The target is a YlxR domain-containing protein from the Terrabacteria group, possibly a single domain of it, and the binder is a nanobody. All structures and outcomes here come from computed models of the complex, not from measurement.

Target sequence: MGIRTCVACRQEAGKGTLVRVVRDPSGRAAIDPGGHARGRGAYLHRDPSCIEIARKKKALERALKAVVSPEVWVQLGV

Starting design: EVQLVESGGGLVQPGGSLRLSCTASGMIFIDSVVGWYRQAPGNQRELAATINTRGRIYYADSVKGRFTISRDKNTVYLQMNSLKPEDTAVYYCHLIDLRGDGPARFYWGQGTQVTVSS

The two are predicted to dock like this:
Amino acid sequence: MGIRTCVACRQEAGKGTLVRVVRDPSGRAAIDPGGHARGRGAYLHRDPSCIEIARKKKALERALKAVVSPEVWVQLGV
Amino acid sequence: EVQLVESGGGLVQPGGSLRLSCTASGMIFIDSVVGWYRQAPGNQRELAATINTRGRIYYADSVKGRFTISRDKNTVYLQMNSLKPEDTAVYYCHLIDLRGDGPARFYWGQGTQVTVSS
């Protein structure tokens, strides 16, 4: 069982209910569809409210110390 | 189970056009984030274009102005104009399903070859 914390709302949830984003080797954020990419991940609820909070507050940039390009937000549905 | 089937690839001369299509079984694209990745020999797979459930679109800088993504109920399209040799790659349809309580579901097609050569 895996429990992770959403970087936007700071609530715990099972990993299966969150989407994982990782920093790739180039220093850019990428969605990790299988949860198998190596490295530090950040987790978000799939709810648009959490995604918008993360975007506006730069939660992924801080958590991953990575550049988050616009395509990531489009892929997350906002 | 969702299956994605690409079509429309082929060989064209520089400056030519191709229209790629991708159809899904078992899912309606309007409710999902869909798009096109491509992979040239020796390179990593890269996102070329994507469209989300709100209609927001992303294009890679290398294709912006030349490629147009669109979709209808169960088909996503990539209109590729002014093709260059650098566009030669296998193009993969992809779908991200973030709905529901289960794991995020990411689906890939088998790919269709696009070759731009004189």

Residues are numbered sequentially along each chain, without an antibody numbering scheme.

The starting binder sits against a helix near the target's C-terminus. Its V33 and I96 rest on target Q75, to which framework Y37 donates or accepts a hydrogen bond. Binder L47 and Y58 lie against target E71, T50 against V74, and L98 against L76. In CDR2, N52 and R56 hydrogen-bond to the backbone at the end of the target chain. CDR3 reaches a neighboring patch, where the G102 backbone hydrogen-bonds to target R46 and F106 covers target I31 and P33. This design is the first running best.

## Mutant 1: R56K

In CDR2, R56 lies against target V78 and hydrogen-bonds to its backbone. R56K, compared with the running best, is predicted to reduce affinity for the target. The mutant cannot be placed reliably. Lysine keeps the charge but is shorter and lacks arginine's guanidinium group, so it may fail to reproduce that bond.

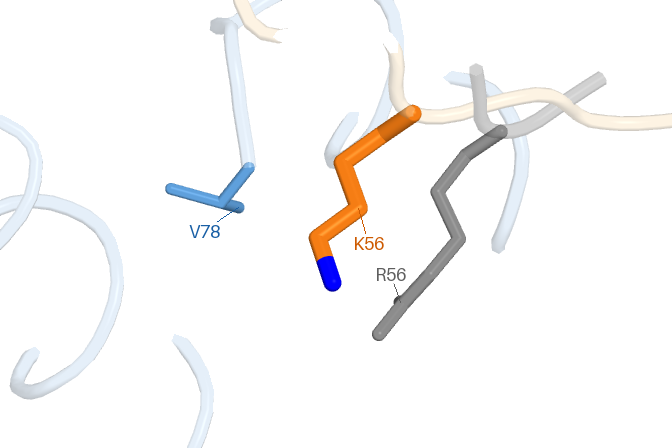
R56K beside target V78, with the old side chain gray, the new one orange and the target blue. In every panel, a dashed line is a polar contact in that particular model; the discussion ignores those that don't recur across predictions.

## Mutant 2: N52Y

N52, also in CDR2, hydrogen-bonds to the backbone of target V74 and V78 and nestles against V74 and G77. Should the binder carry N52Y, its predicted affinity falls sharply. No trustworthy binding mode emerges. A small amide suits exposed backbone at a helix end, and tyrosine probably cannot match its bonding geometry.

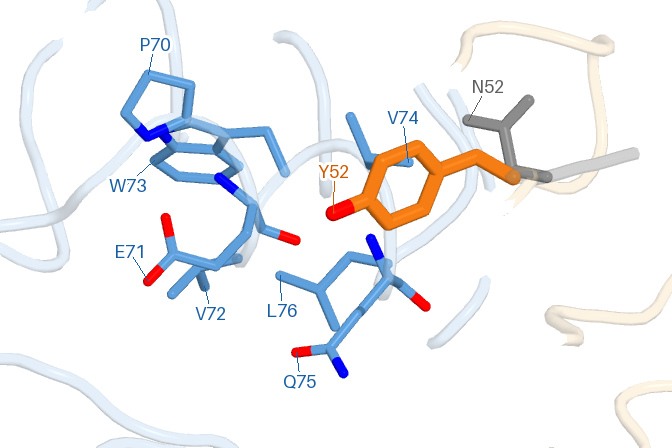
N52Y laid onto the earlier design's pose, with target P70 through L76.

## Mutant 3: I96L and F106Q

In CDR3, I96 touches target Q75, while F106 covers target I31 and P33. The I96L/F106Q form is predicted to grip the target much more tightly, and becomes the running best.

L96 now spans target Q75 and P33, and Q106 keeps only P33. Elsewhere, binder T50 eases off target V74, and R56 loses its hydrogen bond to target V78. Leucine's different branching may fit better beside the proline, or removing the ring may let CDR3 settle; neither mutation is tested alone.

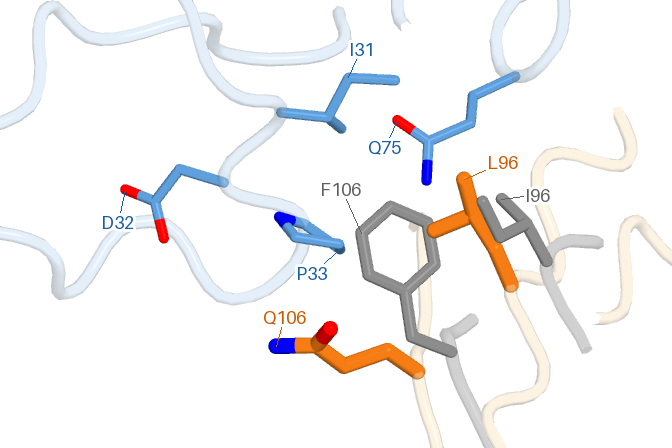
I96L and F106Q with target I31, D32, P33 and Q75.

## Mutant 4: R105W

R105 in CDR3 only grazes target P33. With R105W, the binder is expected to hold the target far more loosely. Its placement becomes uncertain. So faint a contact does not explain the loss, though a bulky indole in place of a flexible, charged chain might disturb the loop.

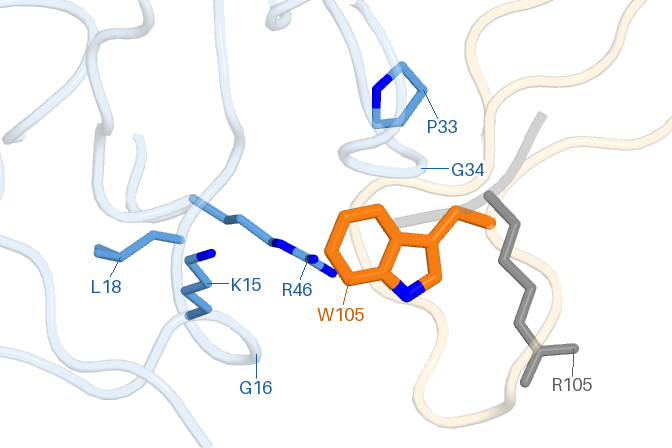
R105W near target G16, L18, P33 and R46.

## Mutant 5: R56K

In the running best, R56 still leans on target V78, without a hydrogen bond. All told, the R56K variant is predicted to bind no differently, and is not kept. K56 rests on target V74 instead. The contrast with mutant 1 suggests that lysine can substitute once arginine has no bond to defend.

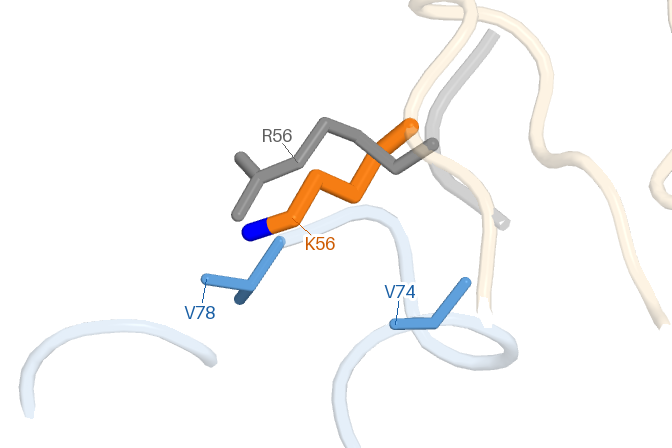
R56K with target V74 and V78.

## Mutant 6: N52V and R99W

N52 bonds to the backbone of target V74 and V78, and R99 in CDR3 brushes target R46. The N52V/R99W pair, compared with the running best, is predicted to reduce affinity greatly. The models find no dependable arrangement. Valine's side chain cannot hydrogen-bond, which makes N52V a plausible cause, but the tryptophan may contribute.

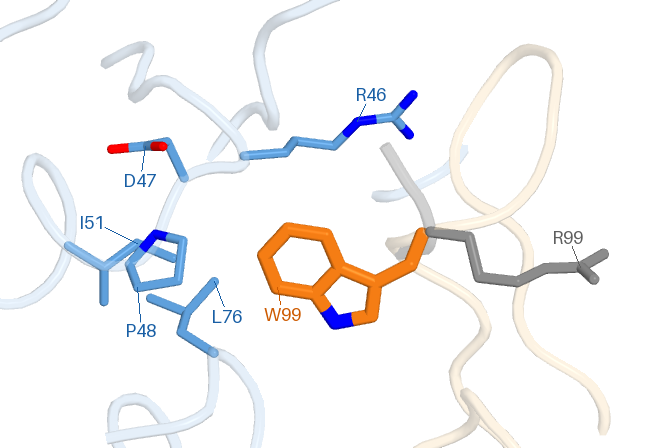
R99W near target R46, D47, P48, I51 and L76.

## Mutant 7: A104V and Q106E

A104 and Q106 in CDR3 both rest on target P33. Should the binder carry A104V and Q106E, its computed affinity drops steeply. It docks differently, with V104 against target I53 and K57 and E106 making no lasting contact. A charge beside the nonpolar proline may be unwelcome, although this pair cannot separate the two effects.

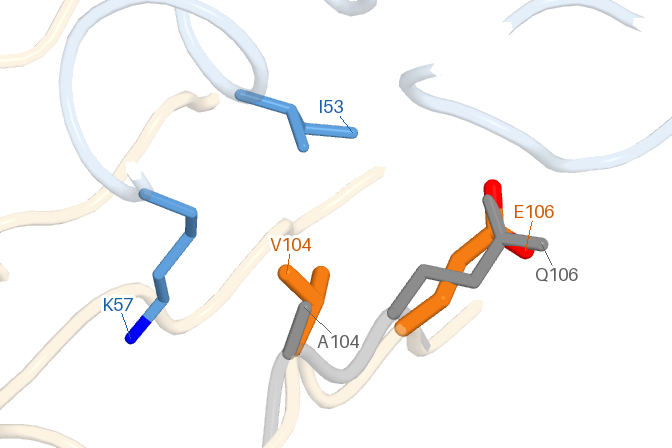
A104V and Q106E, with the old binder laid onto the new pose near target I53 and K57.

## Mutant 8: D31L

D31 in CDR1 has no persistent contact with the target. The D31L form is predicted to grip about as tightly, and the running best stays. L31 is also out of contact, which probably explains why trading a charge for a hydrophobic group matters so little.

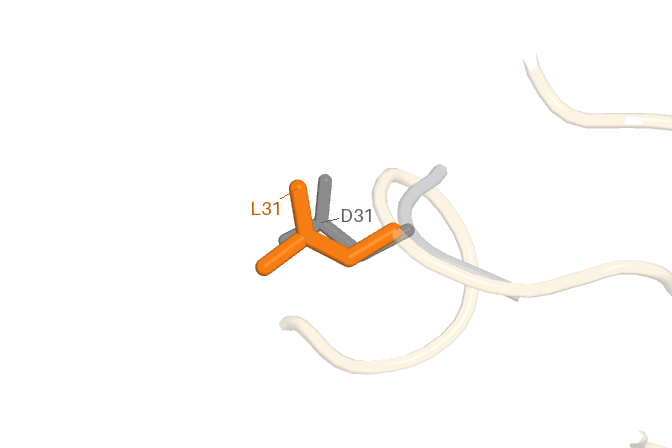
D31L, with no target residue close enough to draw.

## Mutant 9: Y58N and P103Y

Y58 in CDR2 lies across target P70, E71 and V74, while P103 in CDR3 skims target G16 and R46. With Y58N and P103Y, the modelled binding is far looser. No binding mode is convincing. Asparagine cannot cover the helix as an aromatic ring does, and losing proline may slacken CDR3; either could be responsible.

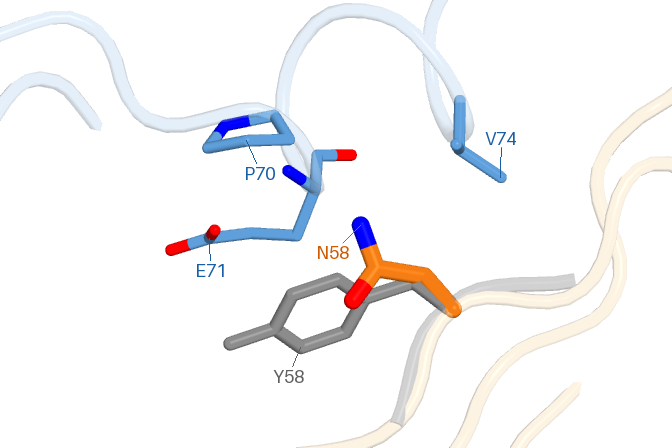
Y58N laid onto the earlier design's pose, with target P70, E71 and V74.

## Mutant 10: Y58N and P103E

Y58N again removes the ring from target P70, E71 and V74, while glutamate replaces the proline beside target G16 and R46. All told, this variant is predicted to bind much more weakly. The binder shifts, putting N58 on target P48 and E103 faintly against target K57. The shared Y58N hints that the ring helps locate the binder, but both mutants also lose P103.

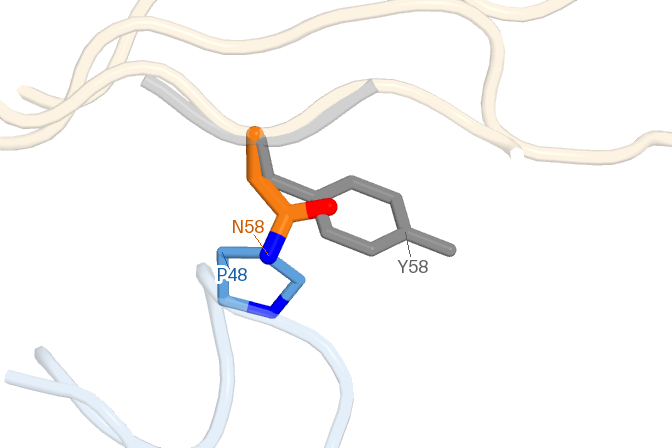
Y58N near target P48, with the old binder laid onto the new pose.

## Mutant 11: R99E and P103I

R99 brushes target R46, and P103 brushes target G16 and R46. The R99E/P103I pair, compared with the running best, is predicted to reduce affinity. E99 forms no salt bridge with target R46 despite the opposite charge, and I103 adds only a glancing touch on target P33. The contacts explain little; proline's restraint on the loop may be what is missed.

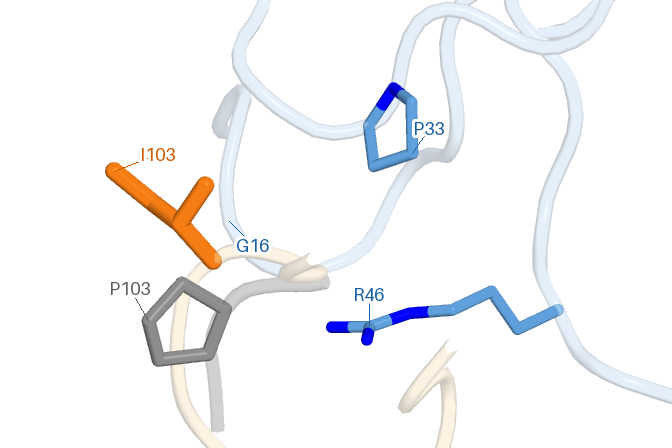
P103I with target G16, P33 and R46.

## Mutant 12: T50Q, R56A, R99D and P103H

In CDR2, T50 lightly touches target V74 and Q75, and R56 leans on target V78. In CDR3, R99 and P103 graze target R46, with P103 also near G16. Should the binder carry all four mutations, its predicted affinity falls heavily. The complex is too uncertain to interpret. Crowding at position 50, lost contact at 56 and an altered CDR3 are all possible causes.

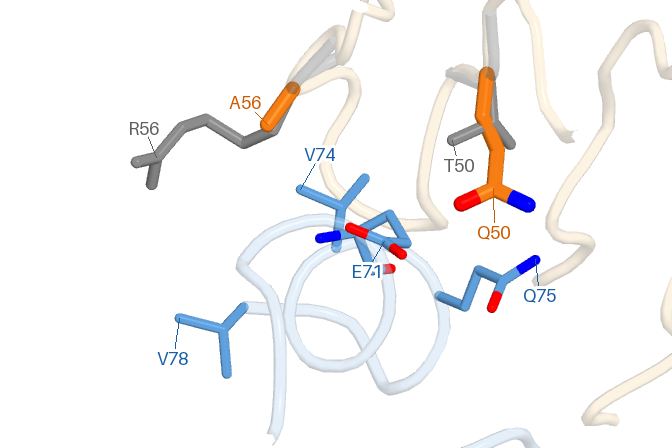
T50Q and R56A laid onto the earlier design's pose, with target E71, V74, Q75 and V78.

## Mutant 13: N52K

N52 sits against target V74 and G77, bonding to the backbone of V74 and V78. The N52K form is predicted to grip far less tightly. It has no reliable placement. Lysine can donate hydrogen bonds, but its long, charged chain probably overshoots the backbone that asparagine reaches.

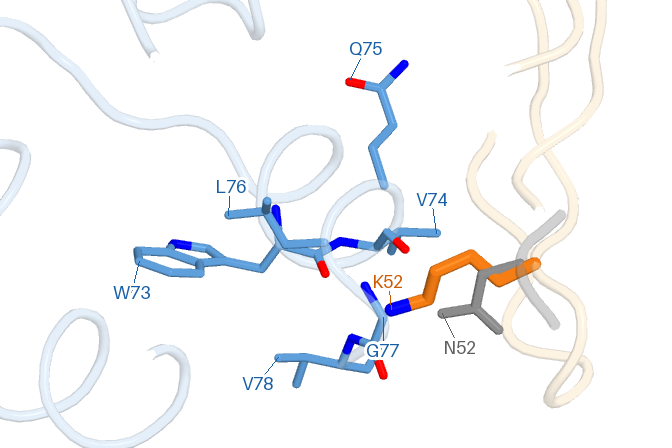
N52K laid onto the earlier design's pose, with target W73 through V78.

## Mutant 14: N52S and P103A

Smaller residues replace N52, bonded to target V74 and V78, and P103, near target G16 and R46. With N52S and P103A, binding is expected to be much looser. The models again settle on no firm arrangement. Serine may be too short, though P103A confounds the reading. Taken together, the position 52 mutants suggest a need for asparagine's particular reach and amide group.

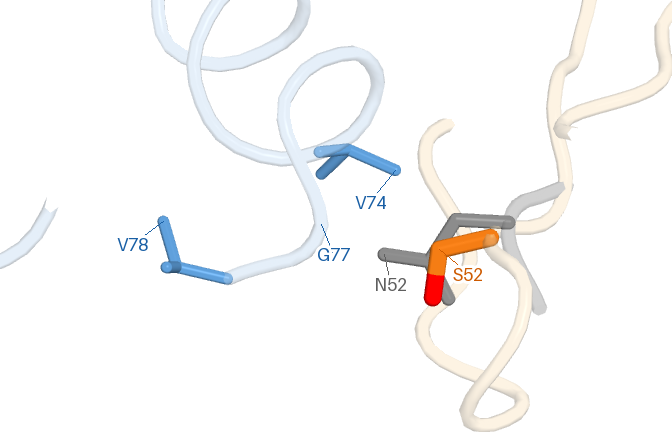
N52S with target V74, G77 and V78.

## Mutant 15: D31L and A104V

D31 is clear of the target, and A104 rests on target P33. All told, the D31L/A104V variant is predicted to bind more strongly, and becomes the running best.

L31 remains out of contact, while V104 reaches target V19 as well as P33. Binder L98 also meets target V19, G102 makes a backbone-to-backbone hydrogen bond with target G16, and R54 forms a salt bridge with target E52. Binder R56 and L96 ease off target V78 and Q75, respectively.

Since D31L alone changes little, the likelier contributor is valine filling a hydrophobic patch. That also points to Q106E, or its pairing with valine, as the trouble in mutant 7.

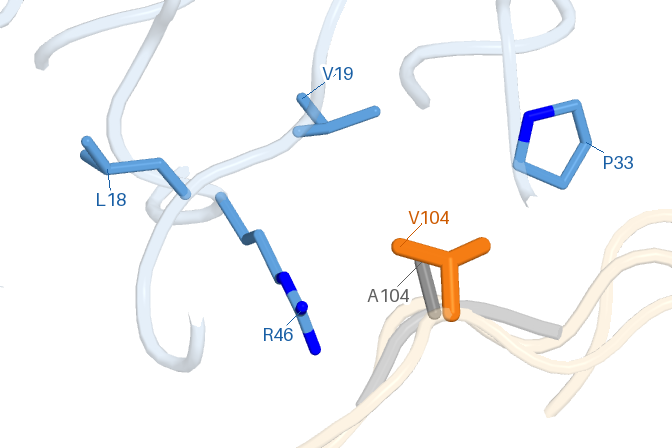
A104V with target L18, V19, P33 and R46.

## Mutant 16: F29V and R56K

F29 in CDR1 makes no regular target contact, and R56 now only skims target V74 and V78. The F29V/R56K pair, compared with the running best, is predicted to preserve affinity, and is not adopted. V29 and K56 behave like their predecessors. The bridge from binder R54 to target E52 and the contact of L98 with target V19 disappear, suggesting that neither is essential.

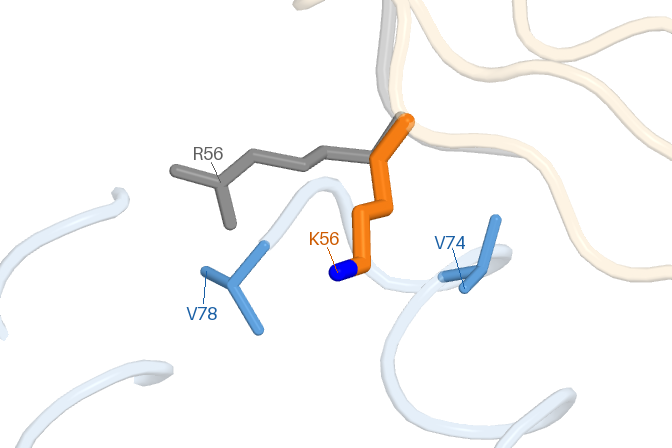
R56K beside target V74 and V78.

## Mutant 17: F29V, V34A, T53S and R56K

F29 and V34 in CDR1 and T53 in CDR2 all lack lasting target contacts, while R56 skims target V74 and V78. Should the binder carry these four mutations, its predicted affinity rises, making this the running best.

K56 settles against target V78, the other three stay out of contact, and binder L98 slips off target V19. Comparison with mutant 16 points to V34A, T53S or their interplay with the other pair. The contacts offer no clear explanation, though smaller side chains might let the loops relax.

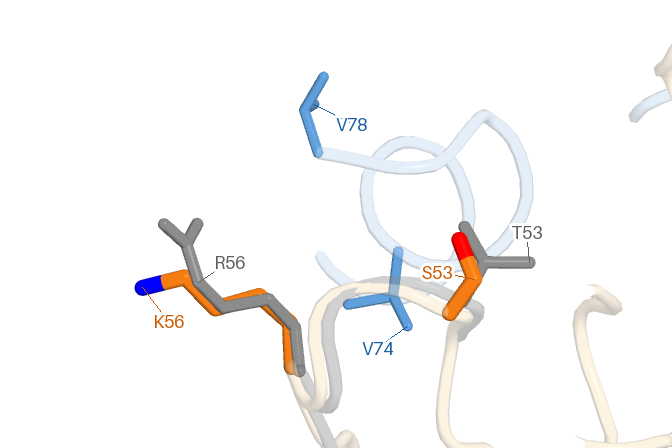
R56K and T53S with target V74 and V78.

## Mutant 18: S32V

S32 in CDR1 does not consistently touch the target. The S32V form is predicted to grip more tightly, and takes over as the running best. V32 makes no direct contact either, but binder L98 regains target V19. The effect is presumably indirect, perhaps through better support of CDR3.

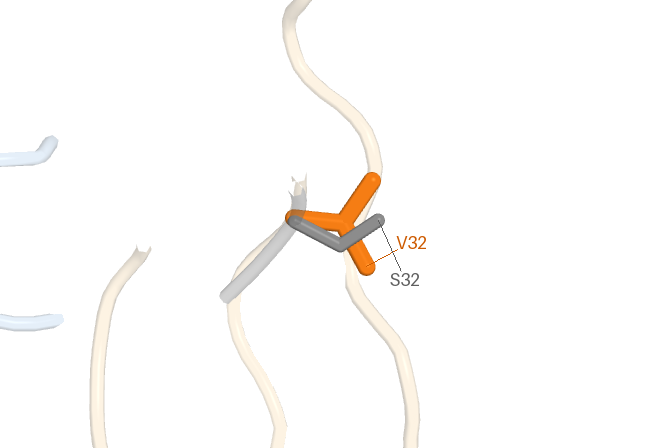
S32V, with no target residue near enough to draw.

## Mutant 19: R54N

R54 in CDR2 now only brushes target E52, G77 and V78. With R54N, the binder is predicted to hold the target much as before, so the running best stands. N54 hydrogen-bonds to the backbone of target G77. At this peripheral position, the new bond may merely offset the cost of shedding water.

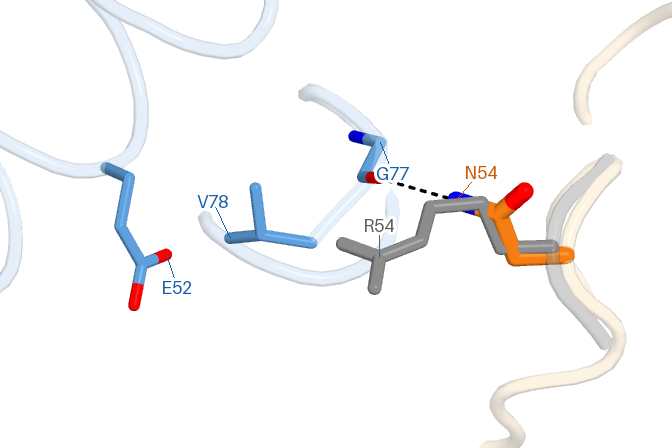
R54N with target E52, G77 and V78.

## What the target wants

The best design overall is mutant 18, which carries F29V, D31L, S32V, V34A, T53S, R56K, I96L, A104V and F106Q. Its modelled interface is confident, and it is predicted to bind far better than the start.

Final design: EVQLVESGGGLVQPGGSLRLSCTASGMIVILVVAGWYRQAPGNQRELAATINSRGKIYYADSVKGRFTISRDKNTVYLQMNSLKPEDTAVYYCHLLDLRGDGPVRQYWGQGTQVTVSS

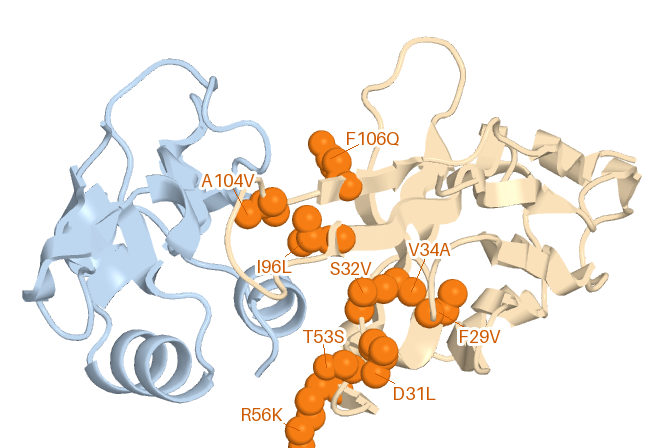
The final complex, with the target pale blue, the binder pale orange and side chains that differ from the start as orange spheres.

Along the target's C-terminal helix, the predictions favor asparagine at binder position 52, hydrogen-bonded to the backbone of target V74 and tucked against G77. They appear to favor an aromatic ring at 58, over target P70 and E71. Binder V33 and Y37 at target Q75, L47 at E71 and T50 at V74 complete this face, though their individual importance is untested.

In CDR3, the predictions favor medium-sized aliphatic side chains on the patch formed by target V19, P33 and L76, supplied by binder L96, L98 and V104, with neutral Q106 alongside. The backbones of binder G100 and G102 hydrogen-bond to target R46, and G102 also to G16, so the loop's shape probably matters as much as its side chains. Position 56 accepts lysine once arginine's hydrogen bond is gone, 54 accepts asparagine, and residues just off the interface, such as V32, can help indirectly.

The predictions argue against replacing N52 and against tryptophan at 105. Less certainly, because these mutations only come in combination, they argue against losing Y58, P103 or R99, and against a negative charge at 106.